User: A glutamate on a short helix of my target, a DUF3617 family protein from Burkholderiales, meets two tyrosines of a nanobody.

The target is: MKITPLAALAMGIVLSSGASSQDSTRTKLAERHPLVGTWRIDIPELKCFEEYEIRPDGTKSSVSGAERNESEFAISPAPGGTGVYKWTDKITKTNGKPDCSGATATRGHVAVSYVRLHSSGKKFFLCRSEDMKSCFAEVQKVK

The starting nanobody is: QVQLVESGGGLVQPGRSLRLSCAASGYTLSNYFVAWYRQAPGKQRELVASILTDGESYYADSVKGRFTISRDNGKNTVYLQMNSLKPEDTAVYYCNVPLFDYWGQGTQVTVSS

Predicted complex (target, then binder):
Amino acid sequence: MKITPLAALAMGIVLSSGASSQDSTRTKLAERHPLVGTWRIDIPELKCFEEYEIRPDGTKSSVSGAERNESEFAISPAPGGTGVYKWTDKITKTNGKPDCSGATATRGHVAVSYVRLHSSGKKFFLCRSEDMKSCFAEVQKVK
Amino acid sequence: QVQLVESGGGLVQPGRSLRLSCAASGYTLSNYFVAWYRQAPGKQRELVASILTDGESYYADSVKGRFTISRDNGKNTVYLQMNSLKPEDTAVYYCNVPLFDYWGQGTQVTVSS
């Protein structure tokens, strides 16, 4: 049995979003917050990459293939020592072009994902739940 | 097209060991998370073990202490070492790259009591 994969390549996961009634209040971050900066996933098998710019004002730009999005994000209160943040992402602008997987985004779409910072400060993991077994991508810091 | 090939399954007696291999063609597995799942007849596919790019490994409670996931980047291969096998470990075992949702064809492990 052969399965043709459709990877979810953007922060906030293309198709399997959490609740649609999420509060869109965005989270401001300290300028030196570990998540502030530019982050990248290379996907050489698709001749593609994803890149995110996470900003202190609670906004994010993302690039994936031909897709260009702007979003606002909220991070749950610190999870008390688990190190896993619940990330809520709302797309505020999209060019409507396909991402690395061929999917397109919808303005206003809200997606939930989980982010675990690696202790190095140079990468984080994207996960579908707080369970580390649910992680599917490693994102590297560019700058 | 991505292919994952599992091998190393077979029929073994309880208490014995097997090592499963997951080899990829055309891709570099060291860049990705890799997981082993298993499916017994009439049951849902369940996670057995996963290994992250930095070597961190996670296991289902039912196999912890008996199974070890590892990778050999020089051979572009991920392994599942299965020790102290029990009849309840009988299943088809699959490897998977979660980012791409790629699955191999599976390899049968049968532990007969």

How do they fit together?

Reply: The structures and outcomes here all come from computer prediction, with nothing measured in a lab. Numbering runs sequentially along each chain, without an antibody scheme.

That glutamate is target Glu45, against binder Tyr27 and Tyr32 in CDR1. Binder Phe33, also in CDR1, covers target Phe125 and the stretch from Cys135 to Glu138, mostly strand residues. CDR2 reaches this surface and the target loop bearing Met132 and Lys133, while CDR3 meets target Phe136 and Ile43. Each step edits the reference, the best binder so far.

User: Is Tyr27Gln with Thr53Lys and Leu99Gln likely to gain or lose affinity?

Reply: Tyr27 rests on target Glu45, Thr53 in CDR2 hydrogen-bonds to target Glu138, and Leu99 in CDR3 touches target Phe136. The variant is likely to lose a great deal. No reliable pose emerges, so the cause stays unclear.

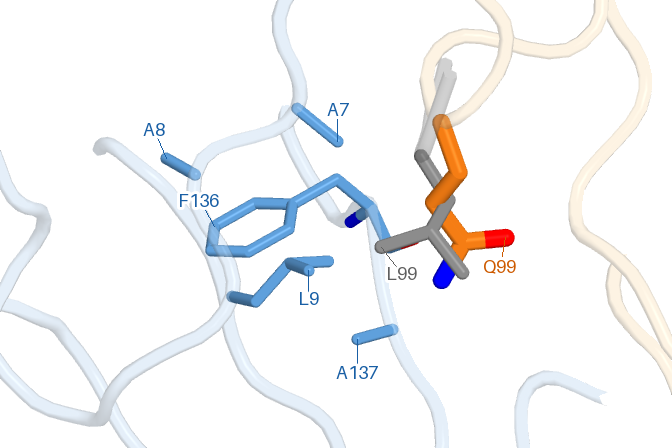
Leu99Gln is overlaid on the earlier pose near target Phe136 and Ala137, with the old side chain gray, the new orange and target residues blue. These views use one predicted model apiece and draw its polar contacts as dashes; some don't hold up in repeat predictions, and the text doesn't count them.

User: What happens to binding with Tyr32Ile, Asp101Gly and Tyr102Arg?

Reply: Tyr32 hydrogen-bonds to target Glu45, while the two CDR3 residues graze target Ile3. Binding likely drops sharply, with no dependable placement. Isoleucine cannot replace the tyrosine's hydrogen bond, which may contribute.

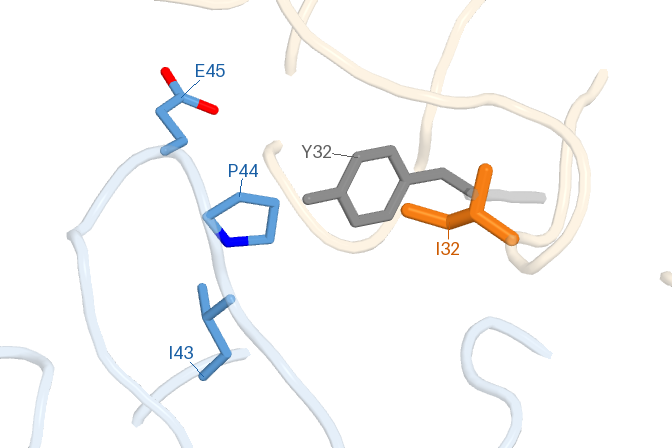
Tyr32Ile is shown beside target Ile43, Pro44 and Glu45.

User: Could Ser50Thr, Thr53Ser and Tyr102Thr boost binding?

Reply: Ser50 in CDR2 brushes target Lys133, Thr53 bonds to target Glu138, and Tyr102 grazes target Ile3. Yes, they likely boost it, and all three enter the reference. Thr50 lies against Lys133 and hydrogen-bonds to its backbone, Ser53 keeps the Glu138 bond, and Thr102 skims target Met1. The firmer hold on the loop may explain the gain, though no edit is isolated.

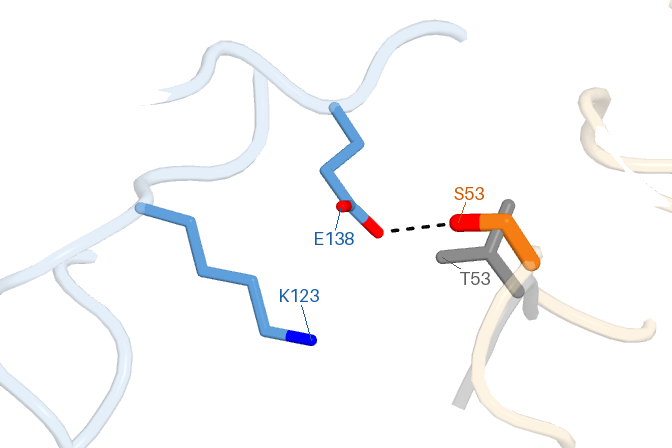
Thr53Ser is shown with target Lys123 and Glu138.

User: Which way does binding move with Tyr32Ile, Leu52Lys and Phe100Asp?

Reply: Tyr32 bonds to target Glu45, Leu52 in CDR2 touches target Phe125, and Phe100 in CDR3 now meets target Met1 and Ile3. Predicted binding moves steeply downward, and the pose is uncertain. Putting charges at two hydrophobic contacts plausibly compounds the loss of the tyrosine.

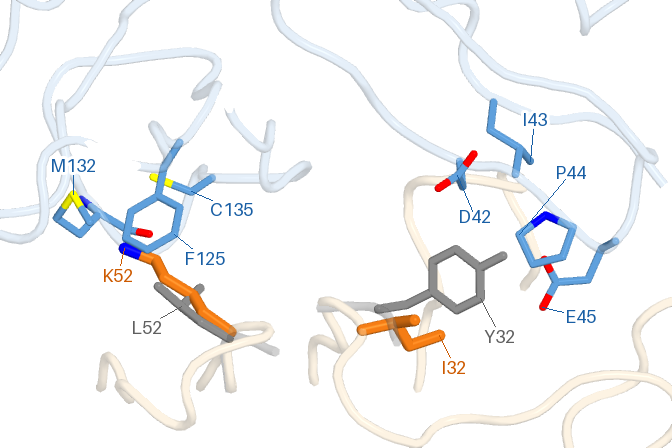
Leu52Lys and Tyr32Ile are overlaid on the earlier pose near target Phe125 and Glu45.

User: Do Tyr32Ser, Tyr58Phe and Leu99Arg give better affinity than the reference has?

Reply: Tyr32 holds target Glu45, Tyr58 in CDR2 lies on target Met132 and Lys133, and Leu99 now touches target Leu6. No, predicted affinity is poorer. Phe58 keeps its partners, and Arg99 forms a salt bridge with Glu45 and a hydrogen bond to the backbone of target Asp42. But Ser32 has no steady contact and binder Tyr27 leaves Glu45, losses that may outweigh the gains.

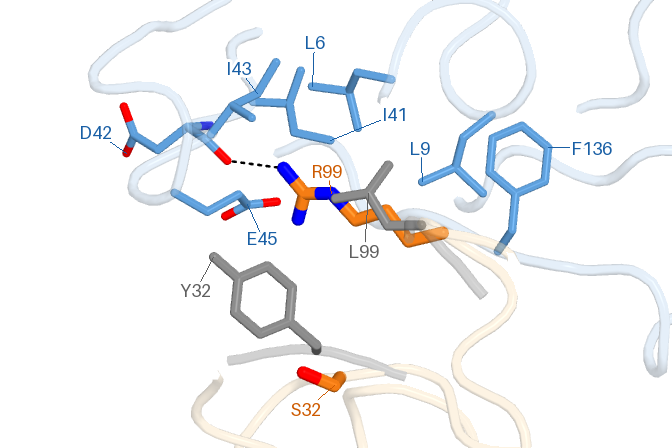
Leu99Arg and Tyr32Ser are shown with target Leu6, Asp42 and Glu45.

User: Is Tyr27Phe with Tyr59Leu likely to gain or lose affinity?

Reply: Tyr27 leans on target Glu45, and Tyr59 in CDR2 just reaches target Lys133. It is likely to lose affinity. Both replacements keep those contacts, which leaves the decline unexplained.

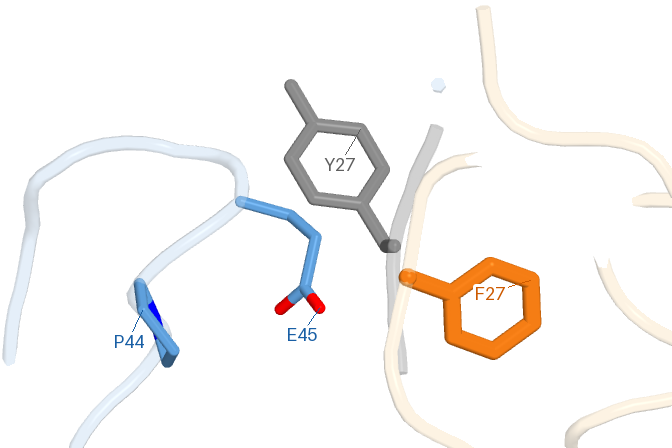
Tyr27Phe is shown beside target Pro44 and Glu45.

User: What happens with Leu52His, Tyr59Glu and Thr102Ile?

Reply: Leu52 sits on target Phe125, while Tyr59 and Thr102 graze target Lys133 and Met1, respectively. Binding likely goes down. His52 meets target Cys135 instead, Glu59 stays peripheral, Ile102 settles on Met1, and binder Thr50 loses its bond to Lys133. A more polar residue at 52 may unsettle CDR2.

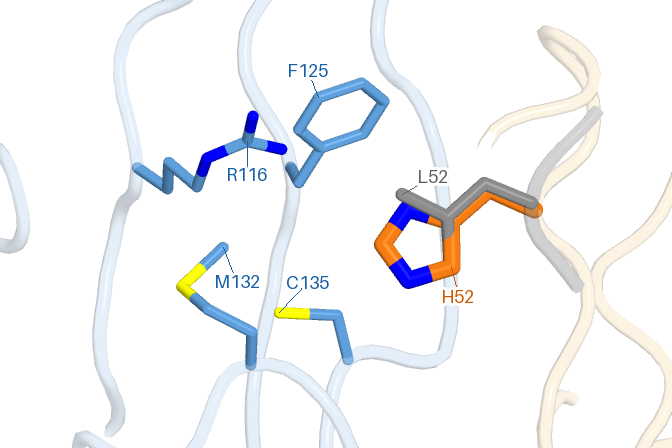
Leu52His is shown with target Phe125, Met132 and Cys135.

User: Could Tyr58Leu, Phe100Asn and Asp101Glu strengthen binding?

Reply: Tyr58 covers target Met132 and Lys133, Phe100 touches target Met1 and Ile3, and Asp101 skims target Lys2 through Thr4. No, they likely weaken it. Leu58 keeps the same partners, Asn100 hydrogen-bonds to target Glu45, and Glu101 rests on Lys2 and Thr4. These polar side chains may not repay the loss of two rings' nonpolar surface.

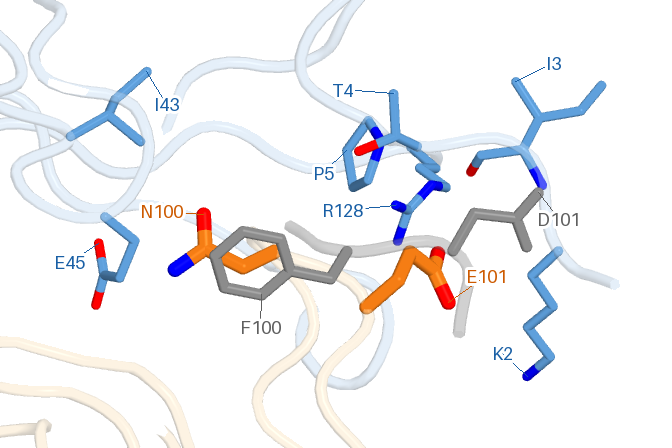
Phe100Asn and Asp101Glu are shown with target Lys2, Thr4 and Glu45.

User: In which direction do Glu56Ile and Leu99Glu take binding?

Reply: Glu56 in CDR2 brushes target Phe125, and Leu99 contacts target Leu6. The prediction is far downward, with no trustworthy pose. A carboxylate at 99 may suit its hydrophobic surroundings poorly, though Glu56Ile could also matter.

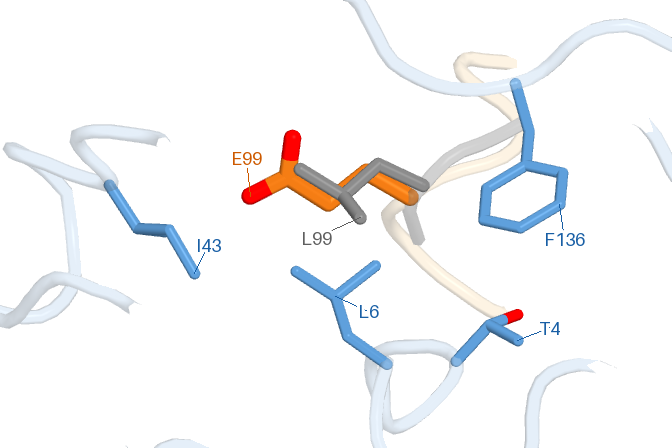
Leu99Glu is overlaid on the earlier pose near target Leu6, Ile43 and Phe136.

User: Do Tyr27Gly and Leu52Phe improve on the reference's affinity?

Reply: Tyr27 lies against target Glu45, and Leu52 against target Phe125. No, expected affinity is much poorer. Gly27 hardly reaches Glu45, while Phe52 touches Phe125 and target Met132. Binder Ser53 gains a backbone bond to target Glu138, but binder Thr50 loses its bond to target Lys133. Lost helix packing and a shifted CDR2 are both plausible causes.

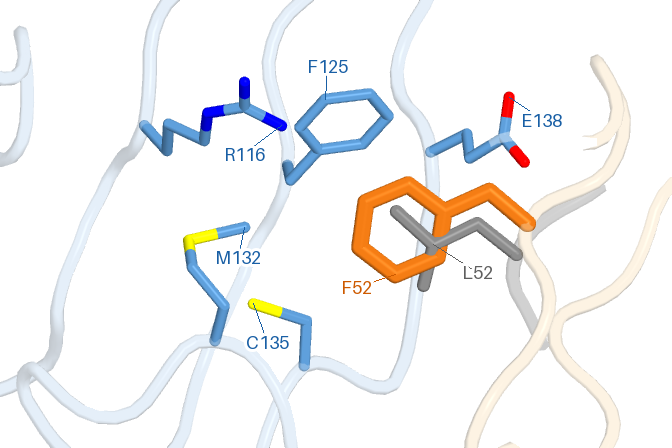
Leu52Phe is shown with target Phe125, Met132 and Glu138.

User: Would Tyr32Asp with Asp54Ala gain or lose affinity?

Reply: Tyr32 bonds to target Glu45, and Asp54 in CDR2 lightly contacts target His118, Lys123, Phe125 and Glu138. A large loss is likely, and no clear binding mode appears. Asp32 would bring a negative charge near Glu45, possibly trading a hydrogen bond for repulsion.

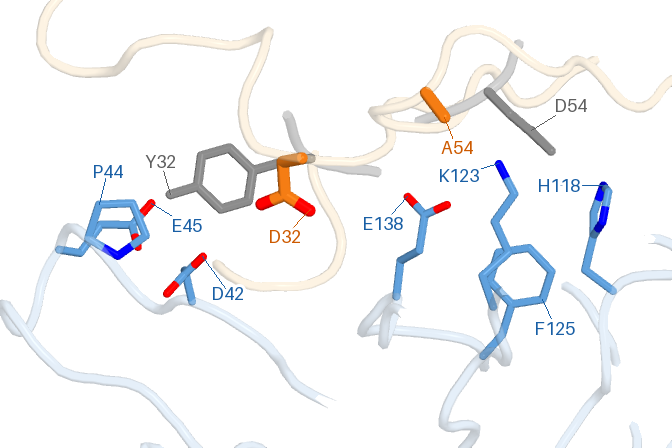
Tyr32Asp and Asp54Ala are shown with target Glu45, His118 and Lys123.

User: What happens to binding with Tyr58Phe and Phe100Met?

Reply: Tyr58 rests on target Met132 and Lys133, and Phe100 on target Met1 and Ile3. It likely goes up, and both edits join the reference. Phe58 keeps its contacts without the hydroxyl, while Met100 reaches target Ile43 and Leu46. Flexible, nonpolar methionine may fit that patch better than a rigid ring, although either edit could contribute.

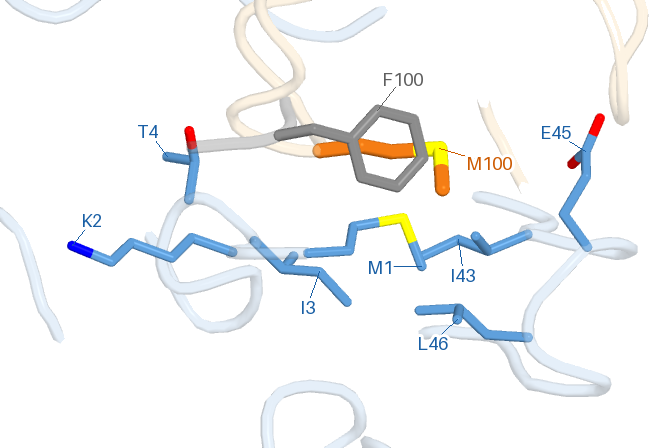
Phe100Met is shown with target Met1, Ile3, Ile43 and Leu46.

User: Could Ser53Met, Tyr59Ser and Leu99Tyr boost binding?

Reply: Ser53 hydrogen-bonds to target Glu138, Tyr59 grazes target Lys133, and Leu99 now sits loosely among target Leu6, Ile41, Phe136 and Ala137. No, they likely reduce it greatly. Tyr99 presses against those residues and hydrogen-bonds to target Thr4 and Glu50, and Ser59 stays marginal. Met53 touches Glu138 without the hydrogen bond. That loss, or crowding at 99, may be responsible.

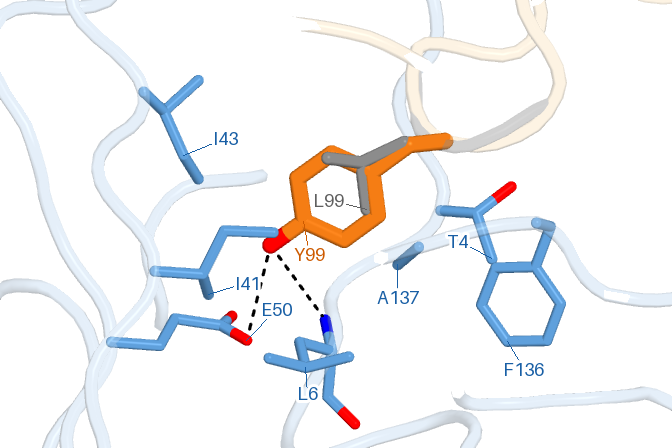
Leu99Tyr is shown with target Thr4, Leu6, Ile41, Glu50 and Phe136.

User: Which way does binding go with Tyr32Pro, Pro98Gly and Asp101Pro?

Reply: Tyr32 holds target Glu45, Pro98 in CDR3 lies on target Phe136, and Asp101 brushes target Lys2 and Thr4. Downward: modelled binding deteriorates severely, with no settled pose. Besides removing contacts, adding and removing prolines may reshape both binder loops.

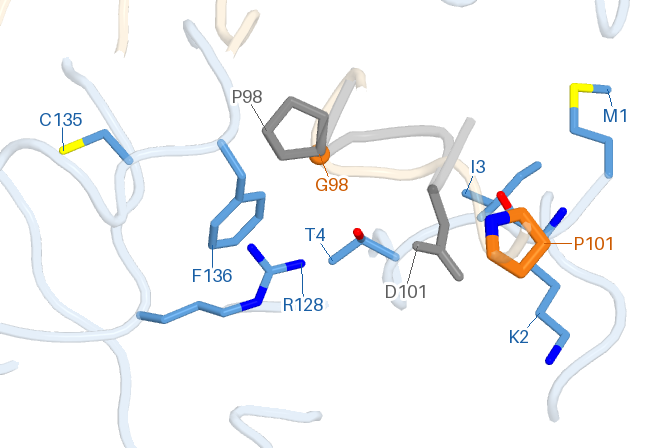
Pro98Gly and Asp101Pro are overlaid on the earlier pose near target Lys2, Thr4 and Phe136.

User: Does Met100Tyr give better affinity than the reference has?

Reply: Met100 nestles against target Ile43 and Leu46. No, predicted affinity is far poorer. Tyr100 touches target Ile3, Ile43 and Glu45, hydrogen-bonding to Glu45 and, through the backbone, to target Thr4. However, it misses Leu46, and binder Thr28 loses its backbone bond to Glu45. The bulky ring probably disturbs how CDR1 meets the helix, so new bonds need not mean a better fit.

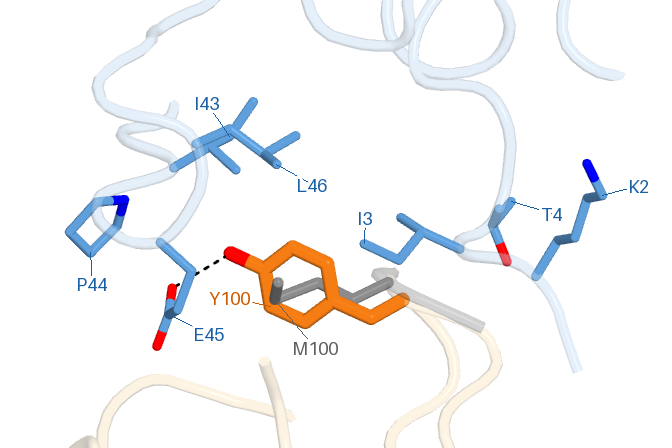
Met100Tyr is shown with target Thr4, Ile43, Glu45 and Leu46.

User: Are Tyr27Arg, Leu52Met and Phe58Gln likely to gain or lose affinity?

Reply: Tyr27 contacts target Glu45, Leu52 target Phe125, and Phe58 target Met132 and Lys133. They are likely to lose heavily, and the binder cannot be placed reliably. Removing rings from two separate patches may cost too much packing.

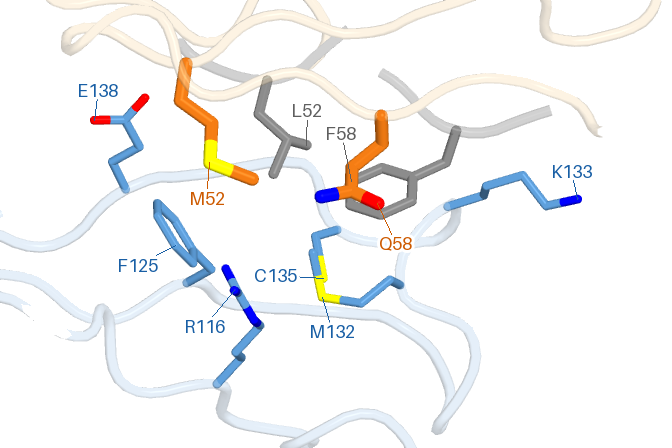
Leu52Met and Phe58Gln are shown with target Phe125, Met132 and Lys133.

User: What happens to binding with Phe33Pro?

Reply: Phe33 spans target Phe125 and Cys135 through Glu138. Binding likely goes up, and the edit joins the reference. Pro33 keeps all those partners except Phe125. The backbones of binder Ser53 and Tyr59 gain hydrogen bonds to target Glu138 and Lys133, respectively. Binder framework residue Asp61 forms a salt bridge with Lys133, although binder Thr50 loses its packing there. The smaller, rigid residue may let its neighbours seat more closely.

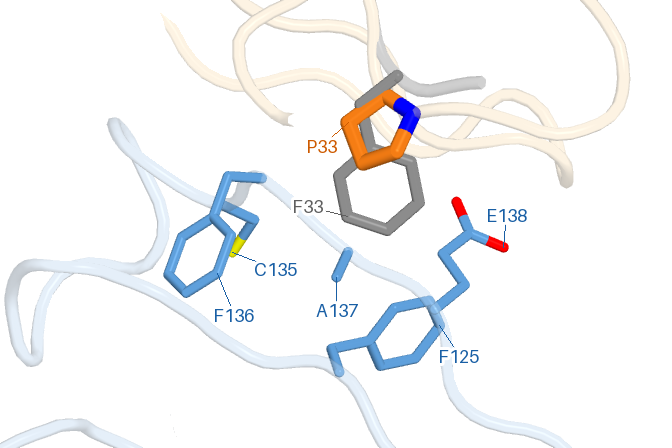
Phe33Pro is shown with target Phe125 and Cys135 through Glu138.

User: Which design is best overall?

Reply: It carries Phe33Pro, Ser50Thr, Thr53Ser, Tyr58Phe, Phe100Met and Tyr102Thr. Its interface is modelled confidently, and its predicted binding is far better than the start's.

Its sequence is: QVQLVESGGGLVQPGRSLRLSCAASGYTLSNYPVAWYRQAPGKQRELVATILSDGESFYADSVKGRFTISRDNGKNTVYLQMNSLKPEDTAVYYCNVPLMDTWGQGTQVTVSS

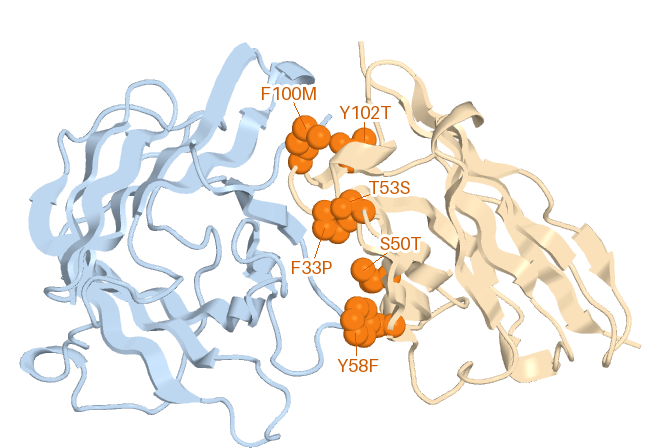
The whole complex shows the target in pale blue and the binder in pale orange, with side chains that differ from the start as orange spheres.

User: What does this target want from a binder?

Reply: At the helix, the predictions favor binder Tyr27 and Tyr32 against target Glu45, with Tyr32 donating a hydrogen bond, and flexible, nonpolar Met100 against target Ile43.

Along the strands, they favor compact binder side chains: Pro33, Pro98 and Leu99 around target Phe136, Leu52 on target Phe125, and a small hydroxyl-bearing residue at 53 for target Glu138. At the loop, they favor surrounding target Lys133 with a hydrogen bond from binder Thr50, a ring at 58 and the charge of Asp61.

They argue against tyrosine at binder position 100. Less certainly, since these edits come in groups, they also disfavor replacing either helix-facing tyrosine, putting polar or bulkier residues at 52 or 99, and giving up the hydroxyl at 53 or the ring at 58.